# Substitutions in a minibinder against a UvrD-like helicase domain

The target is an alphaproteobacterial UvrD-like helicase C-terminal domain-containing protein, or one domain of it.

Target: MLPDRLDVEGVAPVWKTRLTNNAEKAEWLTQRIHEIDRMVQKATTIAVLVNEEEEVEALALELNDRLEEISLSAVACKDGKVVGNDRDVRVFNIRHIKGLEFEAVFFMDLDQTITQHPELFSKYLYVGATRAASYLGVTFCGDVPPQVVPLGRHFGQDWSM

Starting binder: GLNDAEFEAVLNLGRIVNPRFTKEELRALMRQTRERLEREGIDYTDSIWWFHLFKPVMRYAAQ

Modelled complex:
């Protein structure tokens, strides 16, 4: 009934509440991505997943501006087109994500997904379960939604520990 | 281990991934997963529950 092997790699997921604009999201993401970059000595595949296509380029621009200060880059993967180099942080609309596995996956605005896009919530959960190899991060515009409040002691604030 | 509220939250998320599973089926799967982890001496109750319990259960539910 269970798979033959259980996954034994990775670290506890992290989350952040009350990130209401792209500058705040990009700052938080940059800090988490910097932590991953320091922990891993090789190219690390990172996906940032947003709820709407128009958010793809907007967040990628804000994130790229900050990541350049630590010698990384972000690219907008418009319409799910996988672009950029292996080291680029890739921003996708969740609706268009490809079947690639990523070392790290970030779900942006998951509370909005639950309330405004409930059909996408199952896809976020599926992607997190199947495509986040080592790191998972989640942001909320507001407070933690009731669906995940009971799991709160299992989420951290960062990966410095 | 997971307390009752945490366990129920994981069940509810699993049903969102695949609503064709009943809670009873997912509850049985989660108990079997927990028993296997305990037999193998894997501590899933700390900060790594995601990789030892959540991901395997959700992958199974998605089949």
């Amino acid at each position: 009934m269970l798979p033959d092997r259980l996954d034994v790699e990775g670290v506890a997921p992290v989350w952040k509440t009350r990130l209401t604009n792209n500058a705040e999201k990009a700052e938080w993401l940059t800090q988490r991505i910097h932590e991953i970059d320091r922990m891993v000595q090789k190219a690390t595949t990172i996906a940032v997943l947003v709820n709407e296509e128009e958010e793809v380029e907007a967040l990628a621009l804000e994130l790229n501006d900050r990541l350049e200060e630590i010698s990384l880059s972000a690219v907008a993967c418009k319409d799910g087109k996988v672009v950029g180099n292996d080291r680029d942080v890739r921003v996708f609309n969740i609706r268009h994500i490809k079947g690639l596995e990523f070392e790290a996956v970030f779900f942006m605005d998951l509370d909005q997904t639950i309330t405004q896009h409930p059909e996408l919530f199952s896809k976020y959960l599926y992607v997190g379960a199947t495509r986040a190899a080592s790191y998972l991060g989640v942001t909320f515009c507001g407070d933690v939604p009731p669906q995940v409040v009971p799991l709160g002691r299992h989420f951290g604030q960062d990966w410095s520990m | 281990g997971l307390n009752d509220a945490e366990f129920e939250a994981v069940l509810n998320l699993g049903r969102i991934v695949n609503p064709r599973f009943t809670k009873e089926e997912l509850r049985a799967l989660m108990r079997q997963t927990r028993e296997r982890l305990e037999r193998e001496g894997i501590d899933y109750t700390d900060s790594i529950w995601w990789f030892h319990l959540f991901k395997p259960v959700m992958r199974y539910a998605a089949q």

Nothing here is measured: structures are predicted, and each effect is judged by a computed interface score.

## W to F at position 50, A to G at position 62

The binder's W50 packs against target P13 and L136, and its A62 against Y126. Can both shrink?

The pair is far inferior by the score and has no reliable pose, so the starting binder remains the template, the best design so far. Lost packing may be responsible.

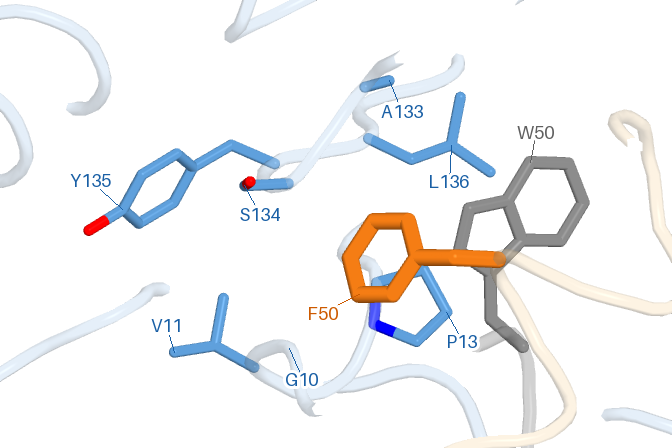
W to F at position 50 near target P13 and L136, with the old side chain gray, the new orange and target residues blue. Dashes in these pictures mark polar contacts in a single prediction; the discussion ignores those that don't recur across predictions.

## L to V at position 2, L to M at position 29

Binder L2 rests on target H154, while L29 grazes target L2. Are these hydrophobic residues interchangeable?

The variant comes out far behind in the prediction. No dependable pose emerges, and such sparse contacts do not explain why.

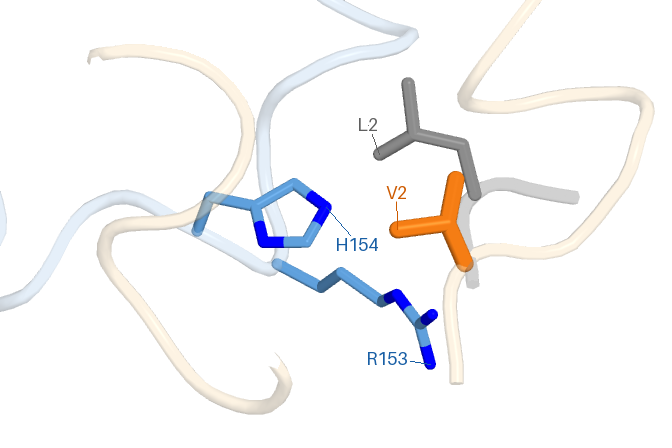
L to V at position 2, beside target R153 and H154.

## S to L at position 47, K to Y at position 55

Binder S47 shares a backbone hydrogen bond with target A12; K55 touches A129 and bonds to A132's backbone. Do bulkier replacements suit?

They are computed to be strongly unfavorable, leaving placement uncertain. Either may crowd a backbone contact.

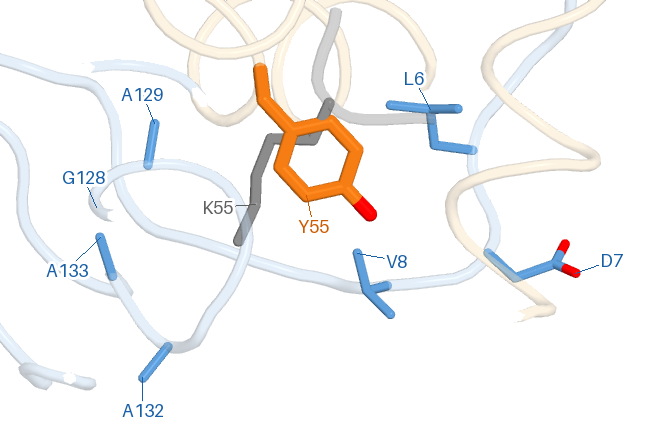
K to Y at position 55, near target A129 and A132.

## E to T at position 6, A to T at position 9

Binder E6 forms a salt bridge with target R153 and a hydrogen bond with H154, while A9 lies against P150 and L151. Can threonine serve at both?

This step is predicted to be highly deleterious, with no convincing pose. Threonine lacks glutamate's charge and reach, and is a poorer helix former.

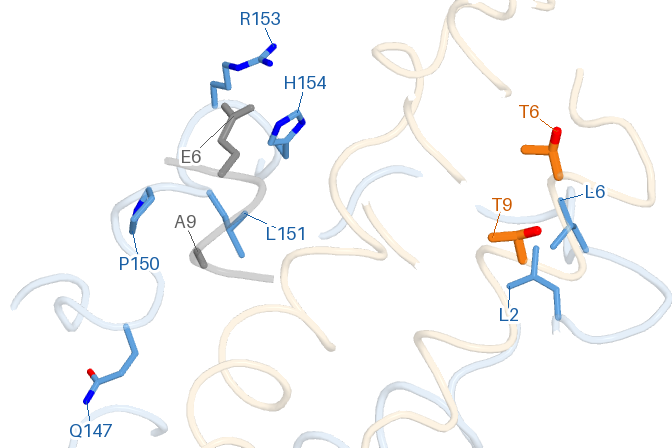
Threonines at positions 6 and 9, overlaid on the earlier pose near target P150, L151, R153 and H154.

## P to A at position 56, A to G at position 62

In the binder's third helix, P56 brushes target P3 and A62 meets Y126. What does replacing both do?

The result is far superior by the score and becomes the template. A56 has no stable target contact and G62 only skims Y126, but the pose shifts: binder S47 now hydrogen-bonds to target H154, and I48 reaches V11. Removing proline may relax the helix, though neither substitution is tested alone.

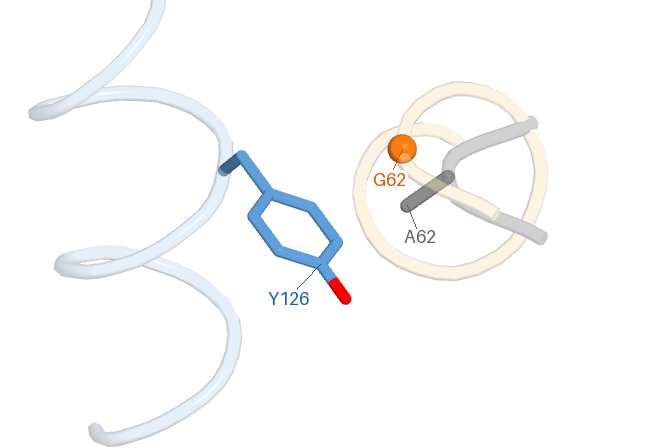
A to G at position 62, beside target Y126.

## L to Y at position 13, I to T at position 16

Binder L13 sits against target F121, L125 and V148, and I16 against F121, S122 and L125. Is added polarity welcome?

The prediction puts this pair far behind. Y13 bonds to the backbone of target Q147 but leaves V148, and T16 retains only S122. The hydrogen bond apparently cannot repay the lost hydrophobic packing.

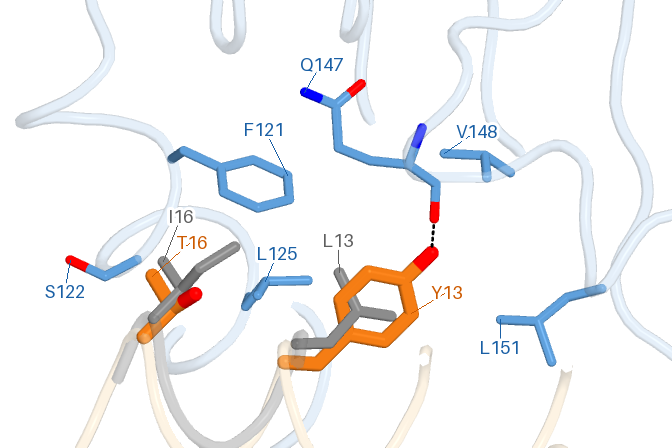
L to Y at position 13 and I to T at position 16, near target F121, L125 and Q147.

## L to F at position 13, R to K at position 59

Binder R59 only skirts target Y126 and T130. How does lysine fare there, alongside a ring at L13's hydrophobic patch?

The variant is inferior by the score. K59 remains peripheral, while F13 trades target V148 for Q147 and L151, suggesting a poorer fit than leucine.

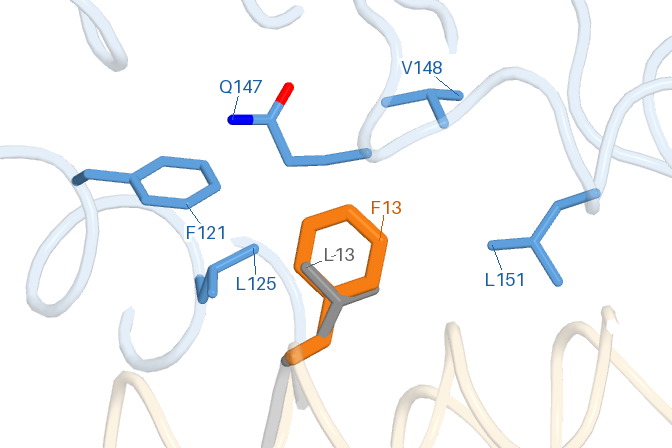
L to F at position 13, among target F121, L125, V148 and L151.

## L to P at position 13, S to D at position 47

Binder L13 lies within the first helix, facing target L125; S47 touches A12 and bonds to H154. Are proline and aspartate tolerated?

They are computed to be very unfavorable, and no trustworthy pose results. Proline may distort the helix, and aspartate may disturb serine's hydrogen bonding.

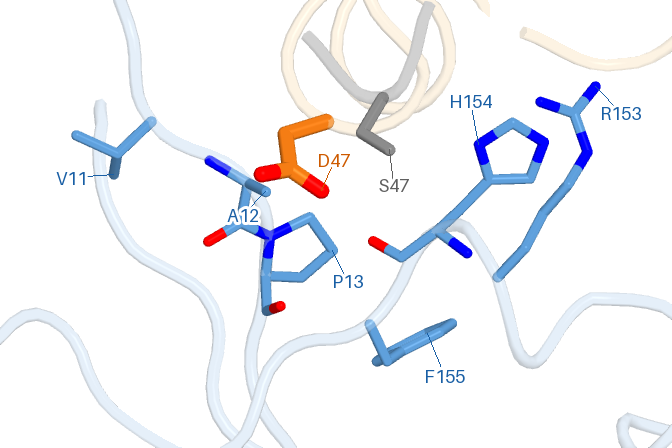
S to D at position 47, overlaid on the earlier pose near target A12 and H154.

## D to A at position 43, F to R at position 54

Binder D43, in a loop, has no lasting target contact, whereas F54 covers target L125 and A129. What happens when a charge is removed and another added?

The design falls far behind in the prediction and lacks a credible pose. Arginine against a nonpolar surface is the likelier cause.

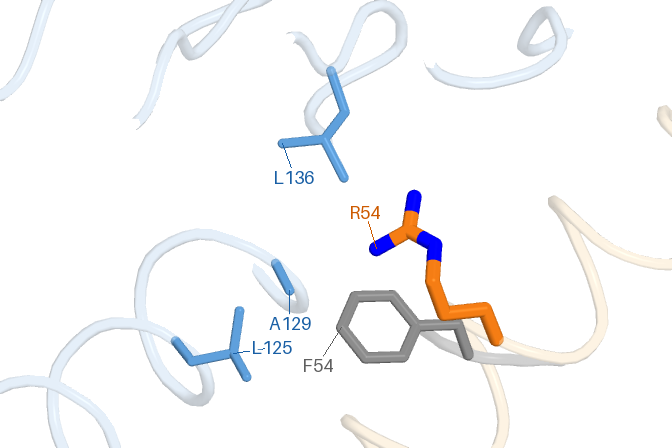
F to R at position 54, near target L125, A129 and L136.

## W to F at positions 49 and 50

Binder W49 makes no consistent target contact, while W50 now nestles against target P13, L151, H154 and F155. Do smaller rings suit?

The pair is predicted to be beneficial and becomes the template. F50 keeps those partners, and F49 stays off the target. Binder E6 regains packing with target H154, and D46 meets R153, perhaps because smaller rings allow closer seating. F50 also featured in the first step, so its effect may depend on context.

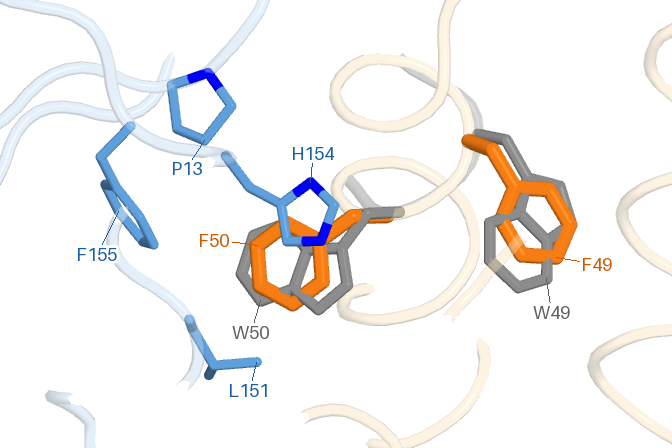
W to F at positions 49 and 50, with target P13, L151, H154 and F155.

## E to Q at position 6, I to L at position 16

Binder E6 pairs with target R153, and I16 spans F121, S122 and L125. Can close relatives stand in?

The score rates them far inferior. Q6 keeps the bond to target H154 but loses the salt bridge, and L16 leaves L125. Both charge and branching may matter.

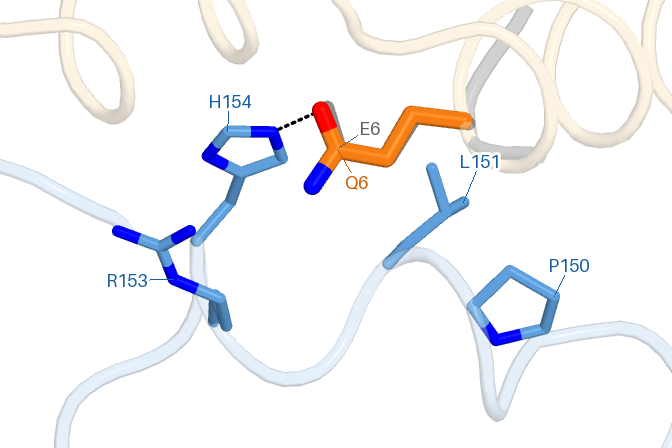
E to Q at position 6, near target R153 and H154.

## L to R at position 13, V to L at position 17

Binder L13 and V17 both touch target L125, with V17 also meeting Y126. What do longer side chains bring?

The outcome is computed to be strongly unfavorable. R13 makes only glancing contacts, L17 keeps just target Y126, and binder I16 loses its packing. The hydrophobic patch probably accommodates a charge poorly.

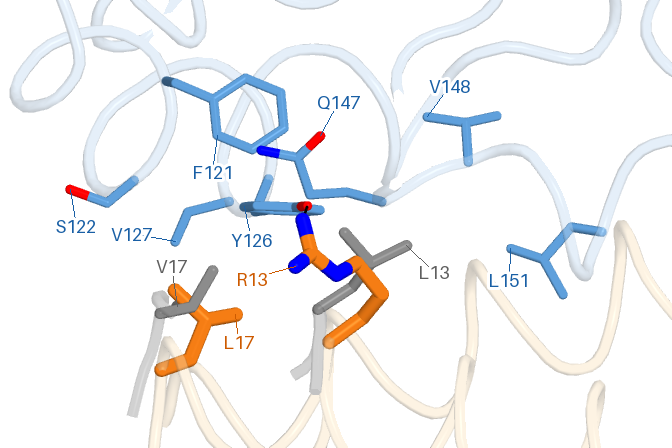
L to R at position 13 and V to L at position 17, near target F121 and Y126.

## L to S at position 2, E to K at position 6

Binder L2 now merely grazes target H154, while E6 bridges to R153. What follows a charge reversal with a more polar loop?

The prediction is strongly deleterious, with the pose unresolved. Lysine probably repels target R153.

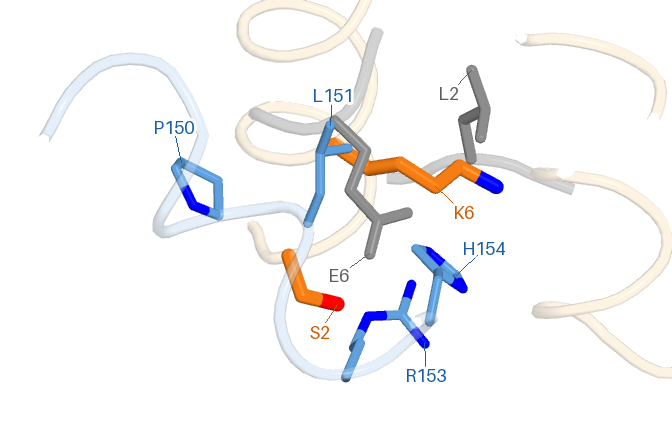
L to S at position 2 and E to K at position 6, near target R153 and H154.

## S to V at position 47, I to V at position 48

Binder S47 hydrogen-bonds to target H154 and R153's backbone; I48 packs against G10 and V11. Will valines do?

They come out far behind in the prediction. V47 touches target A12 and H154 without those bonds, and V48 hardly reaches G10. The missing hydroxyl and shorter reach may both contribute.

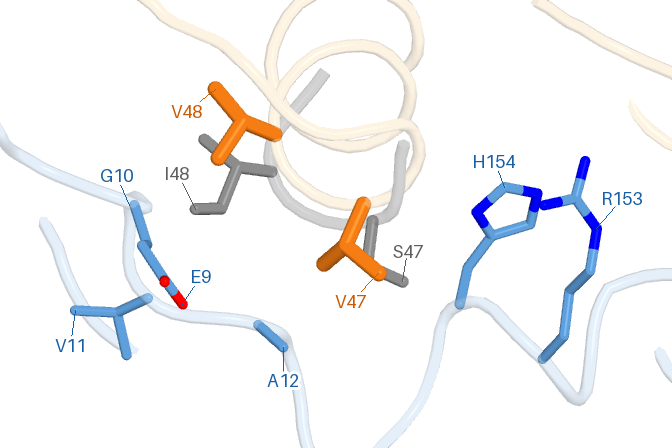
Valines at positions 47 and 48, near target G10, V11, A12 and H154.

## E to Q at position 6, L to A at position 13

Binder E6 engages target R153, and L13 contacts F121, L125 and V148. Can the charge and the bulk be spared?

This step is far inferior by the score. Q6 holds only target H154, A13 has no steady partner, and binder I16 and V17 leave L125. Leucine may help seat its neighbors.

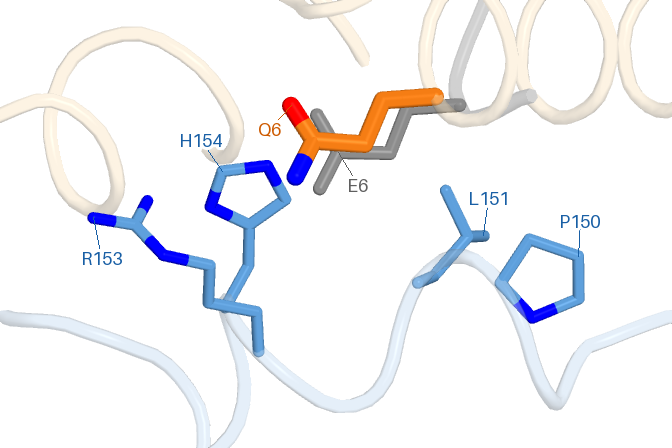
E to Q at position 6, beside target L151, R153 and H154.

## I to T at position 48, M to E at position 58

Binder I48 meets target G10 and V11, and M58 lies over L125 and A129. How do polar replacements fare?

They are predicted to be highly deleterious. T48 retains only target V11, E58 turns to Y126, and binder I16 and V17 lose L125. Glutamate likely avoids the nonpolar surface methionine covers.

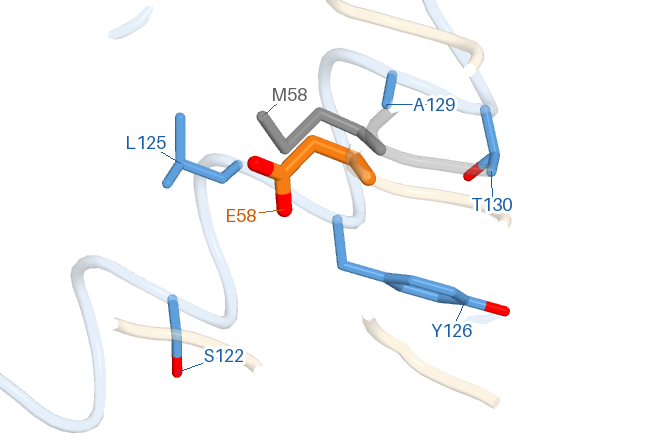
M to E at position 58, near target L125, Y126 and A129.

## L to F at position 13, V to A at position 17

Binder L13 and V17 share target L125. What if one grows while the other shrinks?

The exchange is computed to be unfavorable. F13 again swaps target V148 for Q147 and L151, while A17 only brushes S122. The ring seemingly cannot replace the lost packing.

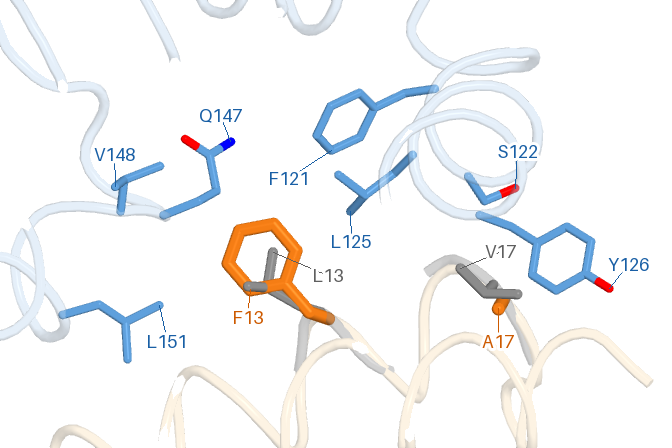
L to F at position 13 and V to A at position 17, near target F121, L125 and Y126.

## I to S at position 16, E to R at position 40

Binder I16 covers target F121, S122 and L125, while E40 sits near the like-charged target E9. What is the net effect?

The variant comes out behind in the prediction. R40 gains a salt bridge with target E9, but S16 makes only a backbone hydrogen bond to S122. Lost packing probably outweighs the charge pairing.

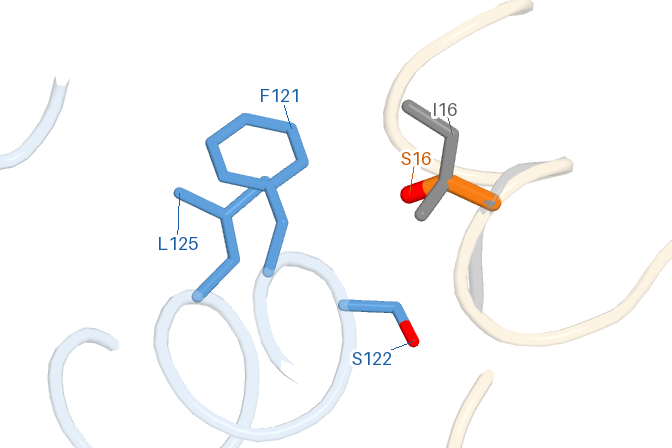
I to S at position 16, near target F121, S122 and L125.

## E to F at position 6, Q to E at position 63

Binder E6 contacts target L151, R153 and H154, and the terminal Q63 skims Y126. How do a ring and a relocated acid compare?

They are far inferior by the score. E63 hydrogen-bonds to target Y126, but F6 loses R153, and binder L13 leaves F121 and L125. The missing salt bridge is again a plausible cause.

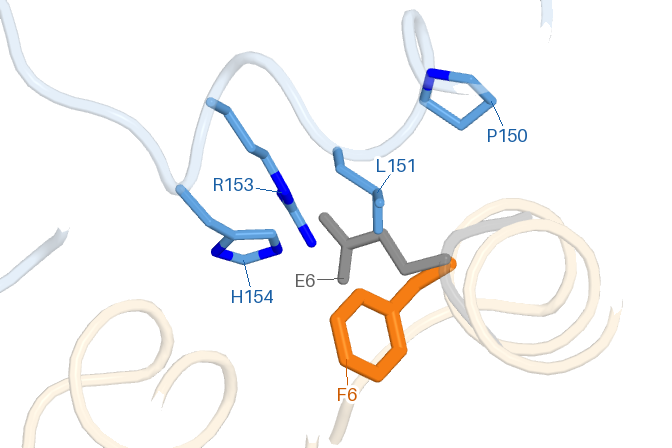
E to F at position 6, near target L151, R153 and H154.

## What the target wants

The best design comes out far ahead of the start in the prediction. It carries P to A at position 56, A to G at position 62, and W to F at positions 49 and 50.

Final binder: GLNDAEFEAVLNLGRIVNPRFTKEELRALMRQTRERLEREGIDYTDSIFFFHLFKAVMRYAGQ

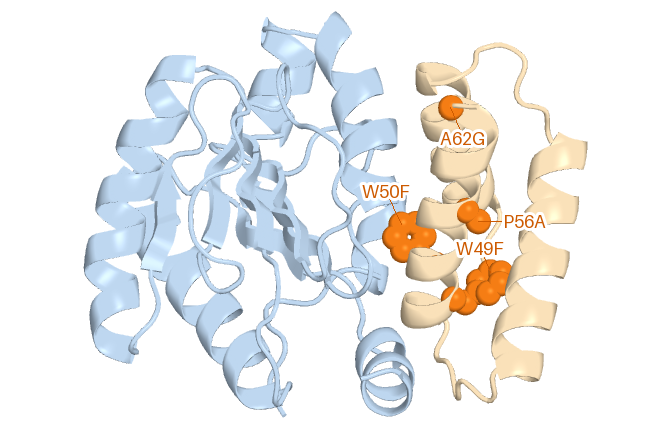
The final complex, with the target pale blue, the binder pale orange and changed side chains as orange spheres.

Because substitutions come in pairs, individual preferences are inferences. The predictions favor hydrophobic cover for the target surface around L125, supplied by binder L13, I16, V17, F54 and M58. Binder F50 and F51 add aromatic packing around target P13, and I48 reaches G10 and V11.

Beside target R153 and H154, the predictions favor glutamate at binder position 6 and a small hydrogen-bonding serine at 47, with D46 adding another salt bridge. They disfavor removing the charge at 6, resizing L13, placing polar or charged groups on the hydrophobic patch, and, tentatively, proline within the contacting helices.